# Shaping a nanobody around a helical histidine

A histidine on one of the target's helices lies at the center of this site, with the nanobody's CDR1 and CDR3 loops gathered around it. The target is a DUF2218 domain-containing protein from Actinomycetes, and the sequence may be just one domain. All structures and outcomes here are computed predictions, with no experimental check.

Target sequence: MLTSTSRVETDRAGRYLAQLCKHFARKVPAEWTDDHGTARFDWGTCVLRAHPDALTLHVEAADEESLDRVRHVVTDHLERFGARDGLRVTWSGQAP

Starting nanobody: QVQLQESGGGLVQAGGSLRLSCTTSGRISRIYRVSWFRQAPGEEREFVGAIYLGIGMTDYADSVKGRFTISRDNAKNTFYLQMNSLKTEDTAVYYCAAKLLTSGGNLRPDIYWGQGTQVTVSS

Predicted structure:
Amino acid sequence: MLTSTSRVETDRAGRYLAQLCKHFARKVPAEWTDDHGTARFDWGTCVLRAHPDALTLHVEAADEESLDRVRHVVTDHLERFGARDGLRVTWSGQAP
Amino acid sequence: QVQLQESGGGLVQAGGSLRLSCTTSGRISRIYRVSWFRQAPGEEREFVGAIYLGIGMTDYADSVKGRFTISRDNAKNTFYLQMNSLKTEDTAVYYCAAKLLTSGGNLRPDIYWGQGTQVTVSS
């Protein structure tokens, strides 16, 4: 299993967690609470945790292409939802 | 390294339907999102909708929800925008665009654009 993590600074982490999970639930199994969420794609998994000052993301996939896909899909949606807050997502293990 | 070509534009009466096509070629295996945008004269380019490959999730702008549908022909690397119940405000040049998976810390995918196709809706 390949993994990658991201920490996105925001004081609205719970709001974004719910928004992302609700959106993904339209197509994939997703479950969430006020501070924890999981979305299960066929090719990978994203776990979300809301903290007072950040949203943390943990993604897993079996191969590099699948990991790239999970990261891009999650990043694309979170940055769109958080555009007014200027959210930017950067993942661990990414080259400079 | 990806080329996109739109087709299917034209003149249609309000209330009518039209289907646009976007054919992709080149190094298409890493495409993760295909989107449609439109631009009316004197206006900024506007998001219409997108499809995410792999899960088939679609997103639409509020102005077109329920009237437009994005789909894919898996065998031909072709994406469609089915436009129903057309209104004069839908008149624009329509573009398809593809985003490709990248590796790296910044995840700023390259965007490849088609040339655009004109759609004119008359009352």
């Amino acid at each position: 299993m390949l993994t990658s993590t991201s920490r996105v600074e925001t004081d609205r982490a719970g709001r974004y967690l719910a928004q992302l999970c609700k959106h993904f639930a339209r197509k994939v199994p997703a479950e969430w609470t006020d501070d924890h969420g999981t979305a299960r794609f066929d090719w990978g998994t994203c776990v979300l945790r809301a903290h007072p000052d950040a949203l943390t993301l943990h993604v897993e996939a079996a191969d590099e292409e699948s990991l790239d896909r999970v990261r891009h899909v999650v990043t694309d949606h979170l940055e769109r939802f958080g555009a007014r807050d200027g959210l930017r997502v950067t993942w661990s293990g990414q080259a400079p | 390294q990806v080329q996109l070509q739109e087709s299917g534009g034209g003149l249609v009466q309000a209330g009518g339907s039209l289907r646009l096509s976007c054919t992709t070629s080149g190094r298409i295996s890493r495409i993760y999102r295909v989107s449609w945008f439109r631009q009316a004269p004197g206006e900024e380019r506007e998001f219409v909708g997108a499809i995410y490959l792999g899960i088939g999730m679609t997103d639409y702008a509020d102005s077109v929800k329920g009237r437009f549908t994005i789909s894919r022909d898996n065998a031909k690397n072709t994406f469609y925008l089915q436009m129903n119940s057309l209104k004069t405000e839908d008149t624009a040049v329509y573009y398809c665009a593809a985003k490709l998976l990248t590796s790296g810390g910044n995840l700023r995918p390259d965007i490849y654009w088609g040339q655009g196709t004109q759609v004119t809706v008359s009352s």

Numbering runs sequentially along each chain, without an antibody scheme. At the start, nanobody Tyr32, Leu101, Thr102, Leu107 and Pro109 surround that histidine, target His72. A helical turn away, target Asp76 forms salt bridges with nanobody Arg33 and Lys99. Each candidate is made from the parent sequence, the best nanobody so far, and compared with it.

## 1. Positions 55 and 104

The first candidate changes isoleucine 55 to leucine and glycine 104 to serine. Ile55, in CDR2, rests against target Phe41 and Trp43, while Gly104, in CDR3, has no lasting contact.

Computed binding goes down sharply, and the nanobody cannot be placed reliably. Leucine's different branching may fit the aromatic patch poorly, or CDR3 may need glycine's flexibility.

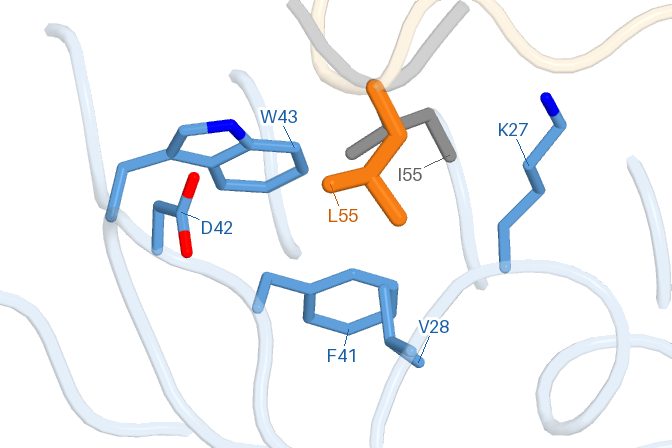
Isoleucine 55 to leucine is laid onto the parent's pose, with the old side chain gray, the new one orange, and target residues, including Phe41 and Trp43, blue. In every panel, a dashed line is a polar contact in that particular model; the text goes by what most predictions agree on, which may be fewer bonds.

## 2. Positions 102 and 105

Both replacements fall in CDR3: threonine 102 to histidine and glycine 105 to glutamine. Thr102 hydrogen-bonds to target His72 through backbone and side chain, and the Gly105 backbone bonds to target Gln94.

The pair is predicted to be highly damaging. No dependable pose emerges, but a histidine ring probably cannot reproduce the short bond from threonine's hydroxyl.

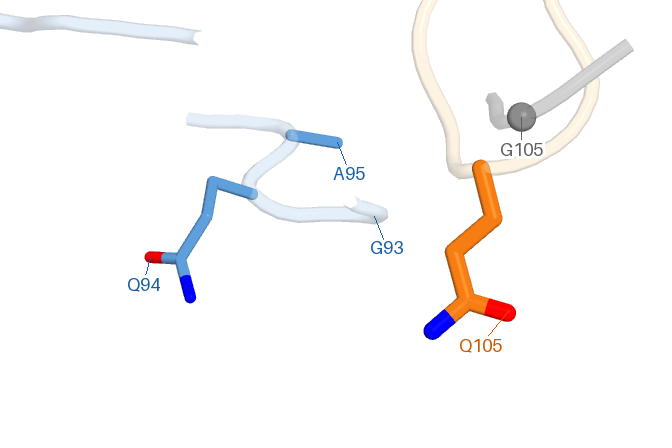
Glycine 105 to glutamine appears beside target Gly93, Gln94 and Ala95.

## 3. Positions 54 and 101

Next come glycine 54 to arginine in CDR2 and leucine 101 to asparagine in CDR3. Gly54 only grazes target Trp43, whereas Leu101 lies against target Asp68, Arg69 and His72.

This is a far poorer predicted binder, with an uncertain placement. Even charged residues offer nonpolar carbons for packing, which leucine may cover better than asparagine. Arginine could also crowd CDR2.

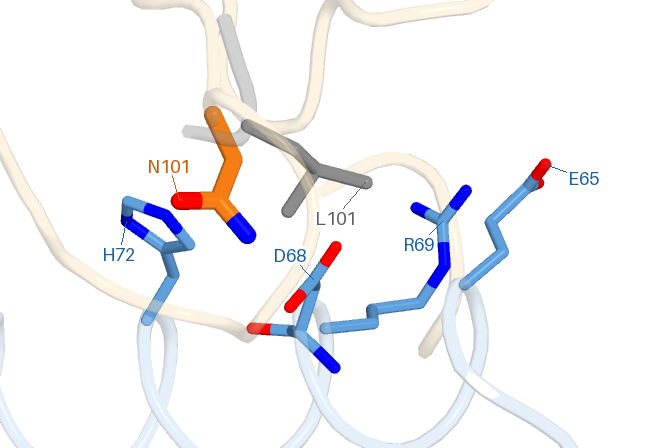
Leucine 101 to asparagine is overlaid on the parent's pose near target Asp68, Arg69 and His72.

## 4. Positions 52 and 107

This candidate takes tyrosine 52 to glutamine and leucine 107 to aspartate. Tyr52, in CDR2, hydrogen-bonds to target Asp76 and leans on it and His77. Leu107, in CDR3, nestles among target Arg71, His72 and Trp91.

The combination is computed to be very unfavorable, leaving no trustworthy contacts to read. Likely costs are the lost aromatic surface and a charge placed in a sheltered spot.

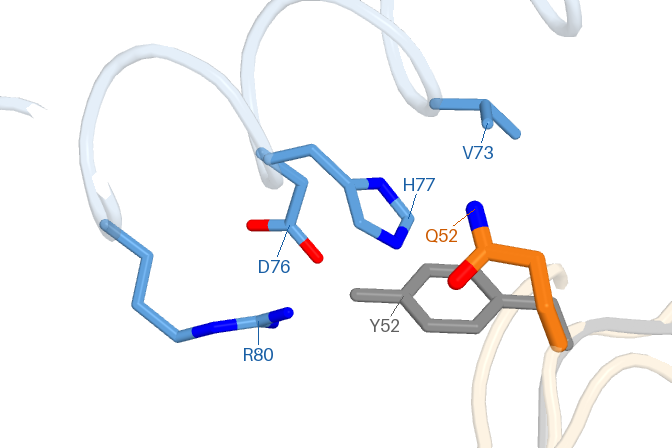
Tyrosine 52 to glutamine is set on the parent's pose by target Asp76, His77 and Arg80.

## 5. Positions 57 and 105

The replacements are methionine 57 to tyrosine and glycine 105 to histidine. Met57, in CDR2, lies across target His23, Phe24 and Lys27, and Gly105 has its backbone bond to target Gln94.

The candidate is expected to be a weaker binder. Tyr57 hydrogen-bonds to target His23 and Arg26 and sits against His23 and Lys27, but loses Phe24. His105 makes a backbone-to-backbone bond with target Trp91. The new hydrogen bonds, which must compete with water, may not repay the lost hydrophobic contact.

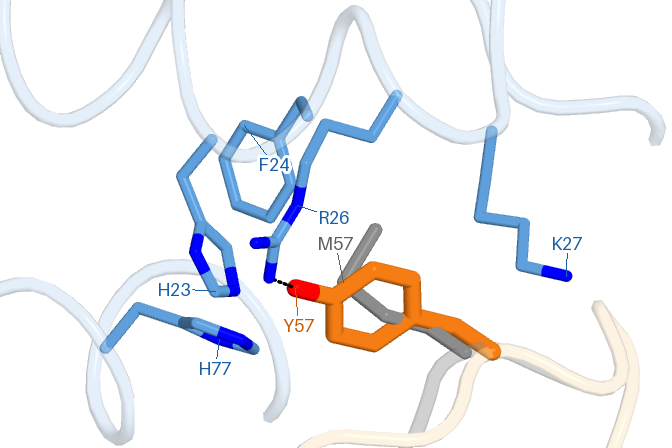
Methionine 57 to tyrosine is shown with target His23, Phe24, Arg26 and Lys27.

## 6. Positions 32 and 59

Here the changes are tyrosine 32 to arginine in CDR1 and aspartate 59 to histidine in CDR2. Tyr32 presses on target His72, while Asp59 hydrogen-bonds to target His23 and forms a salt bridge with Arg80.

Computed binding goes down steeply, and no clear docking arrangement remains. Removing an acid beside target Arg80 and exchanging a packing ring for a charge could each contribute.

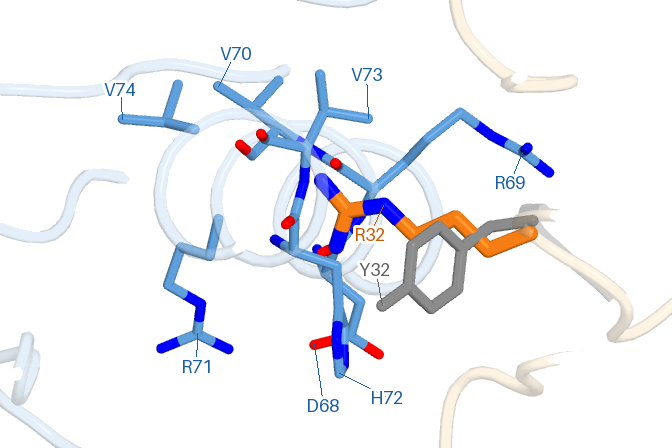
Tyrosine 32 to arginine is placed on the parent's pose along the target helix around His72.

## 7. Positions 102 and 105

CDR3 receives threonine 102 to tyrosine and glycine 105 to tyrosine. The original residues hydrogen-bond to target His72 and Gln94, respectively.

A much weaker binder is expected, and its pose is unresolved. Together with candidate 2, this suggests that position 102 has little room for a ring, although both also alter position 105.

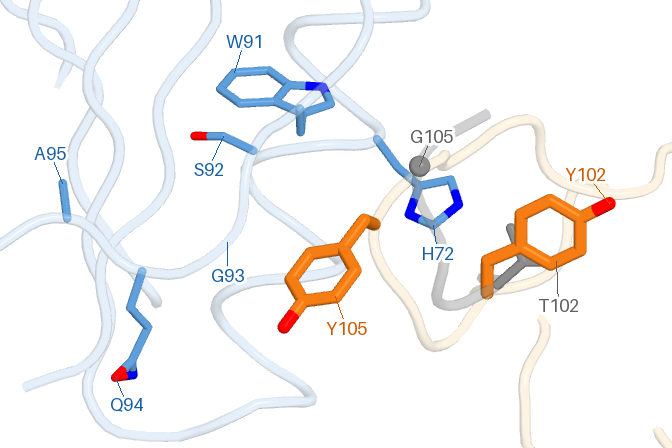
Threonine 102 to tyrosine and glycine 105 to tyrosine appear with target His72, Trp91 and Gln94.

## 8. Positions 105 and 107

This pair is glycine 105 to serine and leucine 107 to valine. Gly105 bonds to target Gln94, and Leu107 contacts target Arg71, His72 and Trp91.

Computed binding goes up, and this becomes the parent sequence. Ser105 settles against target Trp91, while Val107 keeps leucine's partners and adds target Thr75. Elsewhere, nanobody Arg33 and Asp59 gain packing against target Asp76 and Arg80, respectively, and nanobody Arg108 hydrogen-bonds to the backbone of target Val89. The shorter valine may let CDR3 sit closer, but its share cannot be separated from serine's.

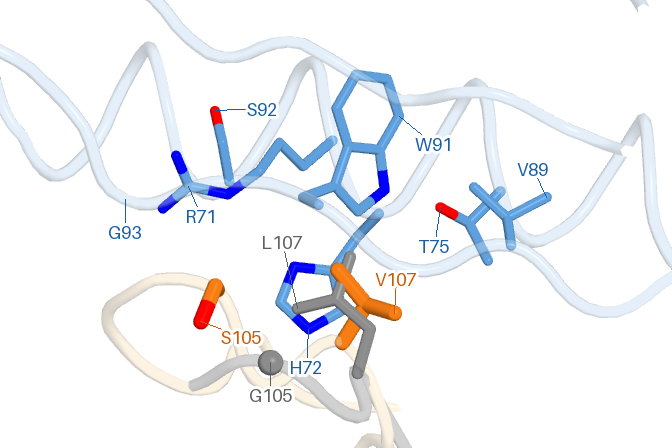
Leucine 107 to valine and glycine 105 to serine face target Arg71, His72, Thr75 and Trp91.

## 9. Positions 101 and 108

The candidate changes leucine 101 to threonine and arginine 108 to methionine. Leu101 covers target Asp68, Arg69 and His72. Arg108, in CDR3, forms a salt bridge with target Glu79, bonds to the Val89 backbone and lies against the similarly charged Arg88.

The replacements are predicted to be severely damaging, with no reliable complex. Any relief from charge repulsion is apparently outweighed by the lost salt bridge, reduced packing at position 101, or both.

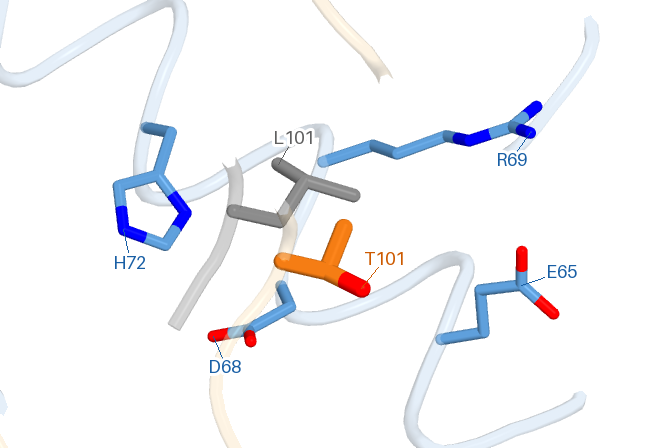
Leucine 101 to threonine is drawn with target Glu65, Asp68, Arg69 and His72.

## 10. Positions 106 and 108

Asparagine 106 to isoleucine accompanies arginine 108 to threonine in CDR3. Asn106 just brushes target His72, and Arg108 pairs with target Glu79.

The result is a much poorer predicted binder whose position is in doubt. Threonine lacks arginine's reach and charge, a plausible cause, though isoleucine might also distort the loop.

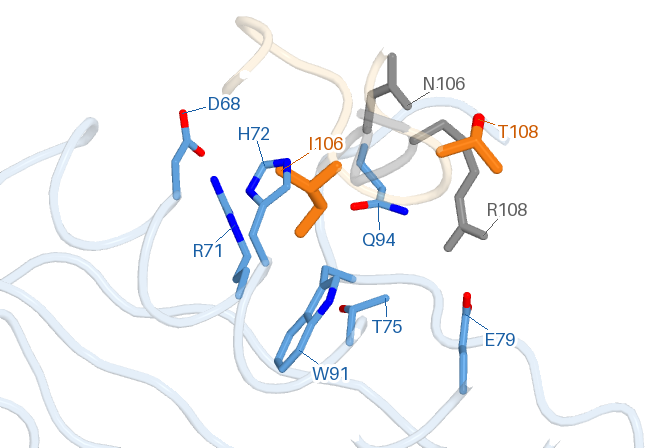
Arginine 108 to threonine and asparagine 106 to isoleucine appear near target His72, Thr75 and Glu79.

## 11. Positions 32 and 107

The replacements are tyrosine 32 to aspartate and valine 107 to tyrosine. In this parent, Tyr32 spans target His72 and Asp76, and Val107 fits among target Arg71, His72, Thr75 and Trp91.

They are computed to be strongly unfavorable, and the new contacts cannot be assigned. Aspartate may be repelled by target Asp76, and tyrosine may overfill valine's space.

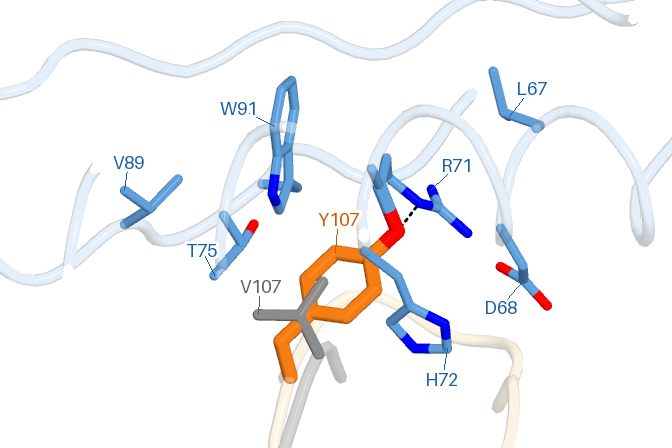
Valine 107 to tyrosine is shown among target Arg71, His72, Thr75 and Trp91.

## 12. Positions 29 and 100

Next are serine 29 to glycine in CDR1 and leucine 100 to tyrosine in CDR3. Ser29 skims target Arg69, as Leu100 does target His72.

The pair is predicted to be tolerated, with about the same result, so the parent sequence stays. Gly29 has no stable contact, and Tyr100 still only skims target His72. Nanobody Tyr32 and the Leu53 backbone gain hydrogen bonds to target Asp76 and Arg69, respectively. Meanwhile, nanobody Asp59 trades its bond to target His23 for packing, and nanobody Arg33 and Met57 lose some contact. These shifts may cancel.

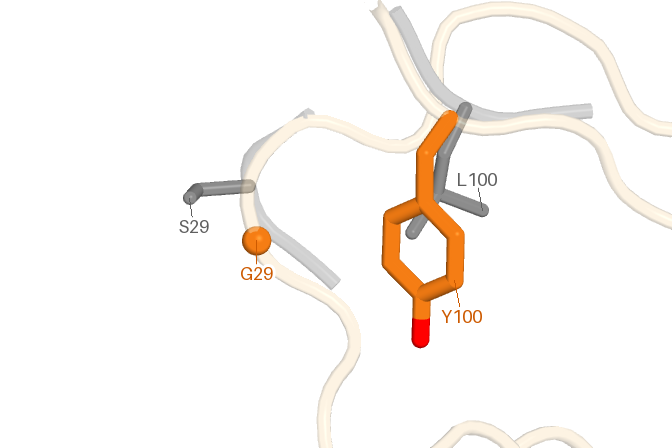
Leucine 100 to tyrosine and serine 29 to glycine are shown with no target residue near enough to draw.

## 13. Positions 54 and 108

This candidate combines glycine 54 to isoleucine with arginine 108 to phenylalanine. Gly54 lies at the edge of target Trp43, and Arg108 engages target Glu79, Arg88 and Val89.

Computed binding goes down by a large margin, without a convincing pose. Phenylalanine cannot form the salt bridge, and position 54 may have no room for bulk.

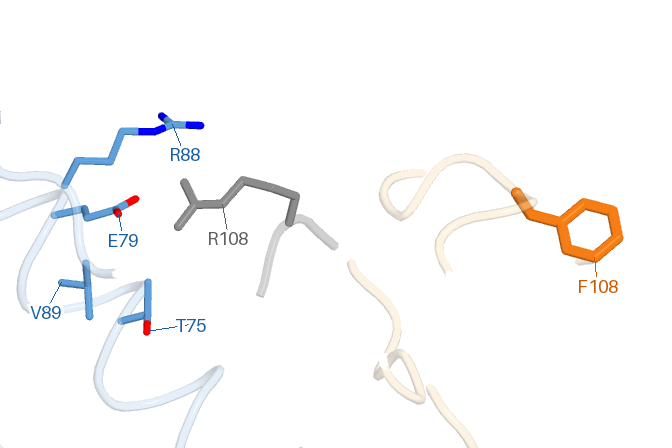
Arginine 108 to phenylalanine is laid onto the parent's pose beside target Glu79, Arg88 and Val89.

## 14. Positions 57 and 100

The changes are methionine 57 to leucine and leucine 100 to valine. Met57 rests on target His23, Phe24, Arg26 and Lys27, while Leu100 scarcely reaches target His72.

The pair is predicted to be advantageous and is carried forward in the parent sequence. Leu57 keeps the same partners, and Val100 makes no persistent contact, so the contacts do not explain the gain. Leucine may give up less flexibility than methionine on binding, or valine may steady CDR3.

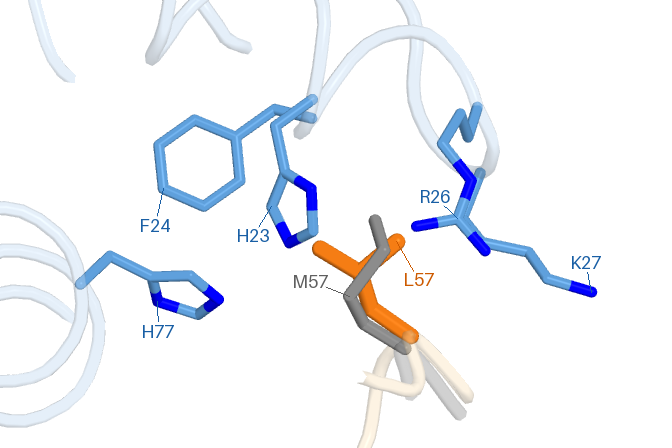
Methionine 57 to leucine is drawn against target His23, Phe24, Arg26 and Lys27.

## 15. Positions 99 and 109

In CDR3, lysine 99 to arginine joins proline 109 to alanine. Lys99 forms a salt bridge with target Asp76, and Pro109 sits against target His72.

This is a poorer predicted binder. Arg99 keeps the salt bridge, but Ala109 hardly meets target His72, and nanobody Ser105 loses its packing against target Trp91. Proline's ring may both cover the histidine and brace the loop, though arginine could share the blame.

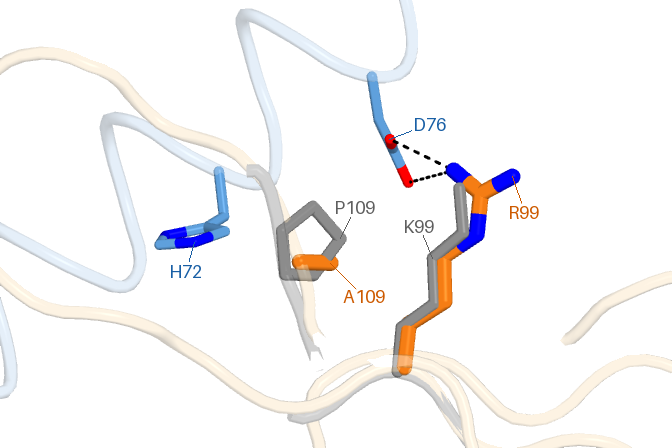
Lysine 99 to arginine and proline 109 to alanine appear with target His72 and Asp76.

## 16. Positions 108 and 109

These neighboring replacements are arginine 108 to lysine and proline 109 to serine. Arg108 pairs with target Glu79 close to Arg88, and Pro109 covers target His72.

The candidate is computed to be unfavorable. Lys108 finds no steady partner, and Ser109 only grazes target His72. Nanobody Tyr52 gains a hydrogen bond to target Arg80, and nanobody Ser105 meets target Gly93 and Gln94, apparently without compensating. Positive charge alone seems insufficient to hold the salt bridge.

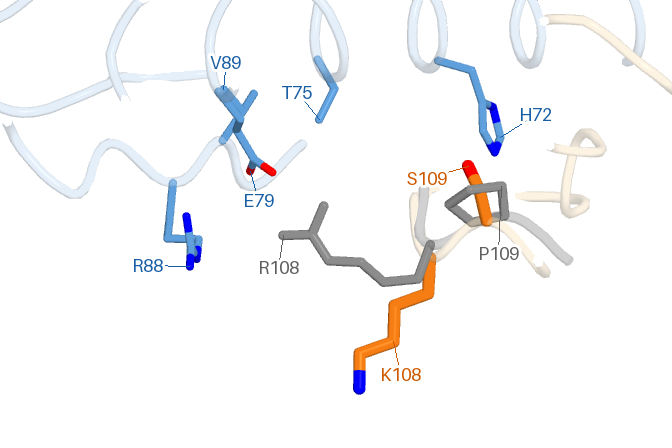
Arginine 108 to lysine and proline 109 to serine are shown near target His72, Glu79 and Arg88.

## 17. Positions 52 and 55

CDR2 receives tyrosine 52 to arginine and isoleucine 55 to glutamate. Tyr52 engages target Asp76 and His77, and Ile55 lies on target Val28, Phe41 and Trp43.

A far weaker binder is expected, with no credible pose. Glutamate probably suits that hydrophobic patch poorly, and arginine may not replace the ring's packing despite the nearby acid.

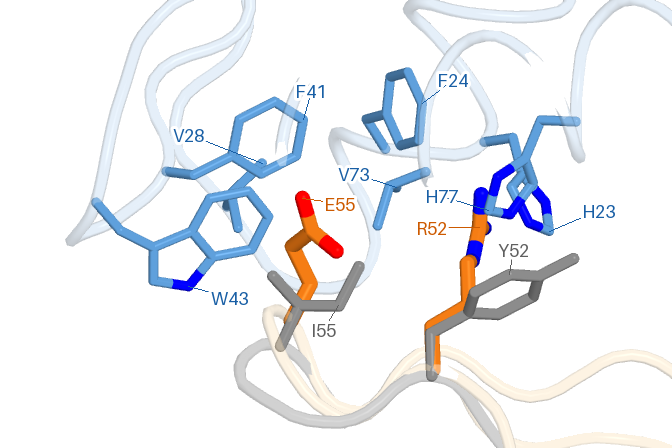
Tyrosine 52 to arginine and isoleucine 55 to glutamate appear with target Val28, Phe41, Trp43 and His77.

## The resulting nanobody

Candidate 14 is the best overall and a far better predicted binder than the start. It carries methionine 57 to leucine, leucine 100 to valine, glycine 105 to serine and leucine 107 to valine.

Final sequence: QVQLQESGGGLVQAGGSLRLSCTTSGRISRIYRVSWFRQAPGEEREFVGAIYLGIGLTDYADSVKGRFTISRDNAKNTFYLQMNSLKTEDTAVYYCAAKVLTSGSNVRPDIYWGQGTQVTVSS

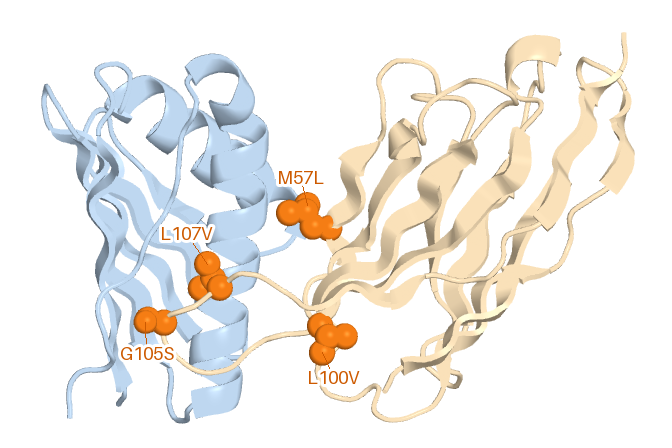
The whole final complex shows the target in pale blue and the nanobody in pale orange, with side chains that differ from the start as orange spheres.

## What this target wants from a binder

Because replacements come in pairs, preferences at single positions remain inferences. The predictions favor a close fit around target His72, supplied by the nanobody's aromatic Tyr32, aliphatic Leu101 and Val107, hydrogen-bonding Thr102 and rigid Pro109, with a small Ser105 against target Trp91.

In CDR2, they favor medium-sized hydrophobic side chains: Ile55 on target Val28, Phe41 and Trp43, and Leu57 by target Phe24. They also favor keeping the polar network, in which nanobody Tyr32, Arg33, Tyr52 and Lys99 converge on target Asp76. Nanobody Asp59 pairs with target Arg80, nanobody Arg108 with target Glu79, and nanobody Arg30 with target Glu65 and Asp68, although positions 30 and 33 are never varied.

The modelled results argue against charges at nanobody positions 55 and 107, rings at 102 and 107, bulk at 54, and giving up Arg108 or Pro109. They favor modest adjustments of shape that preserve these contacts, and even conservative replacements need checking.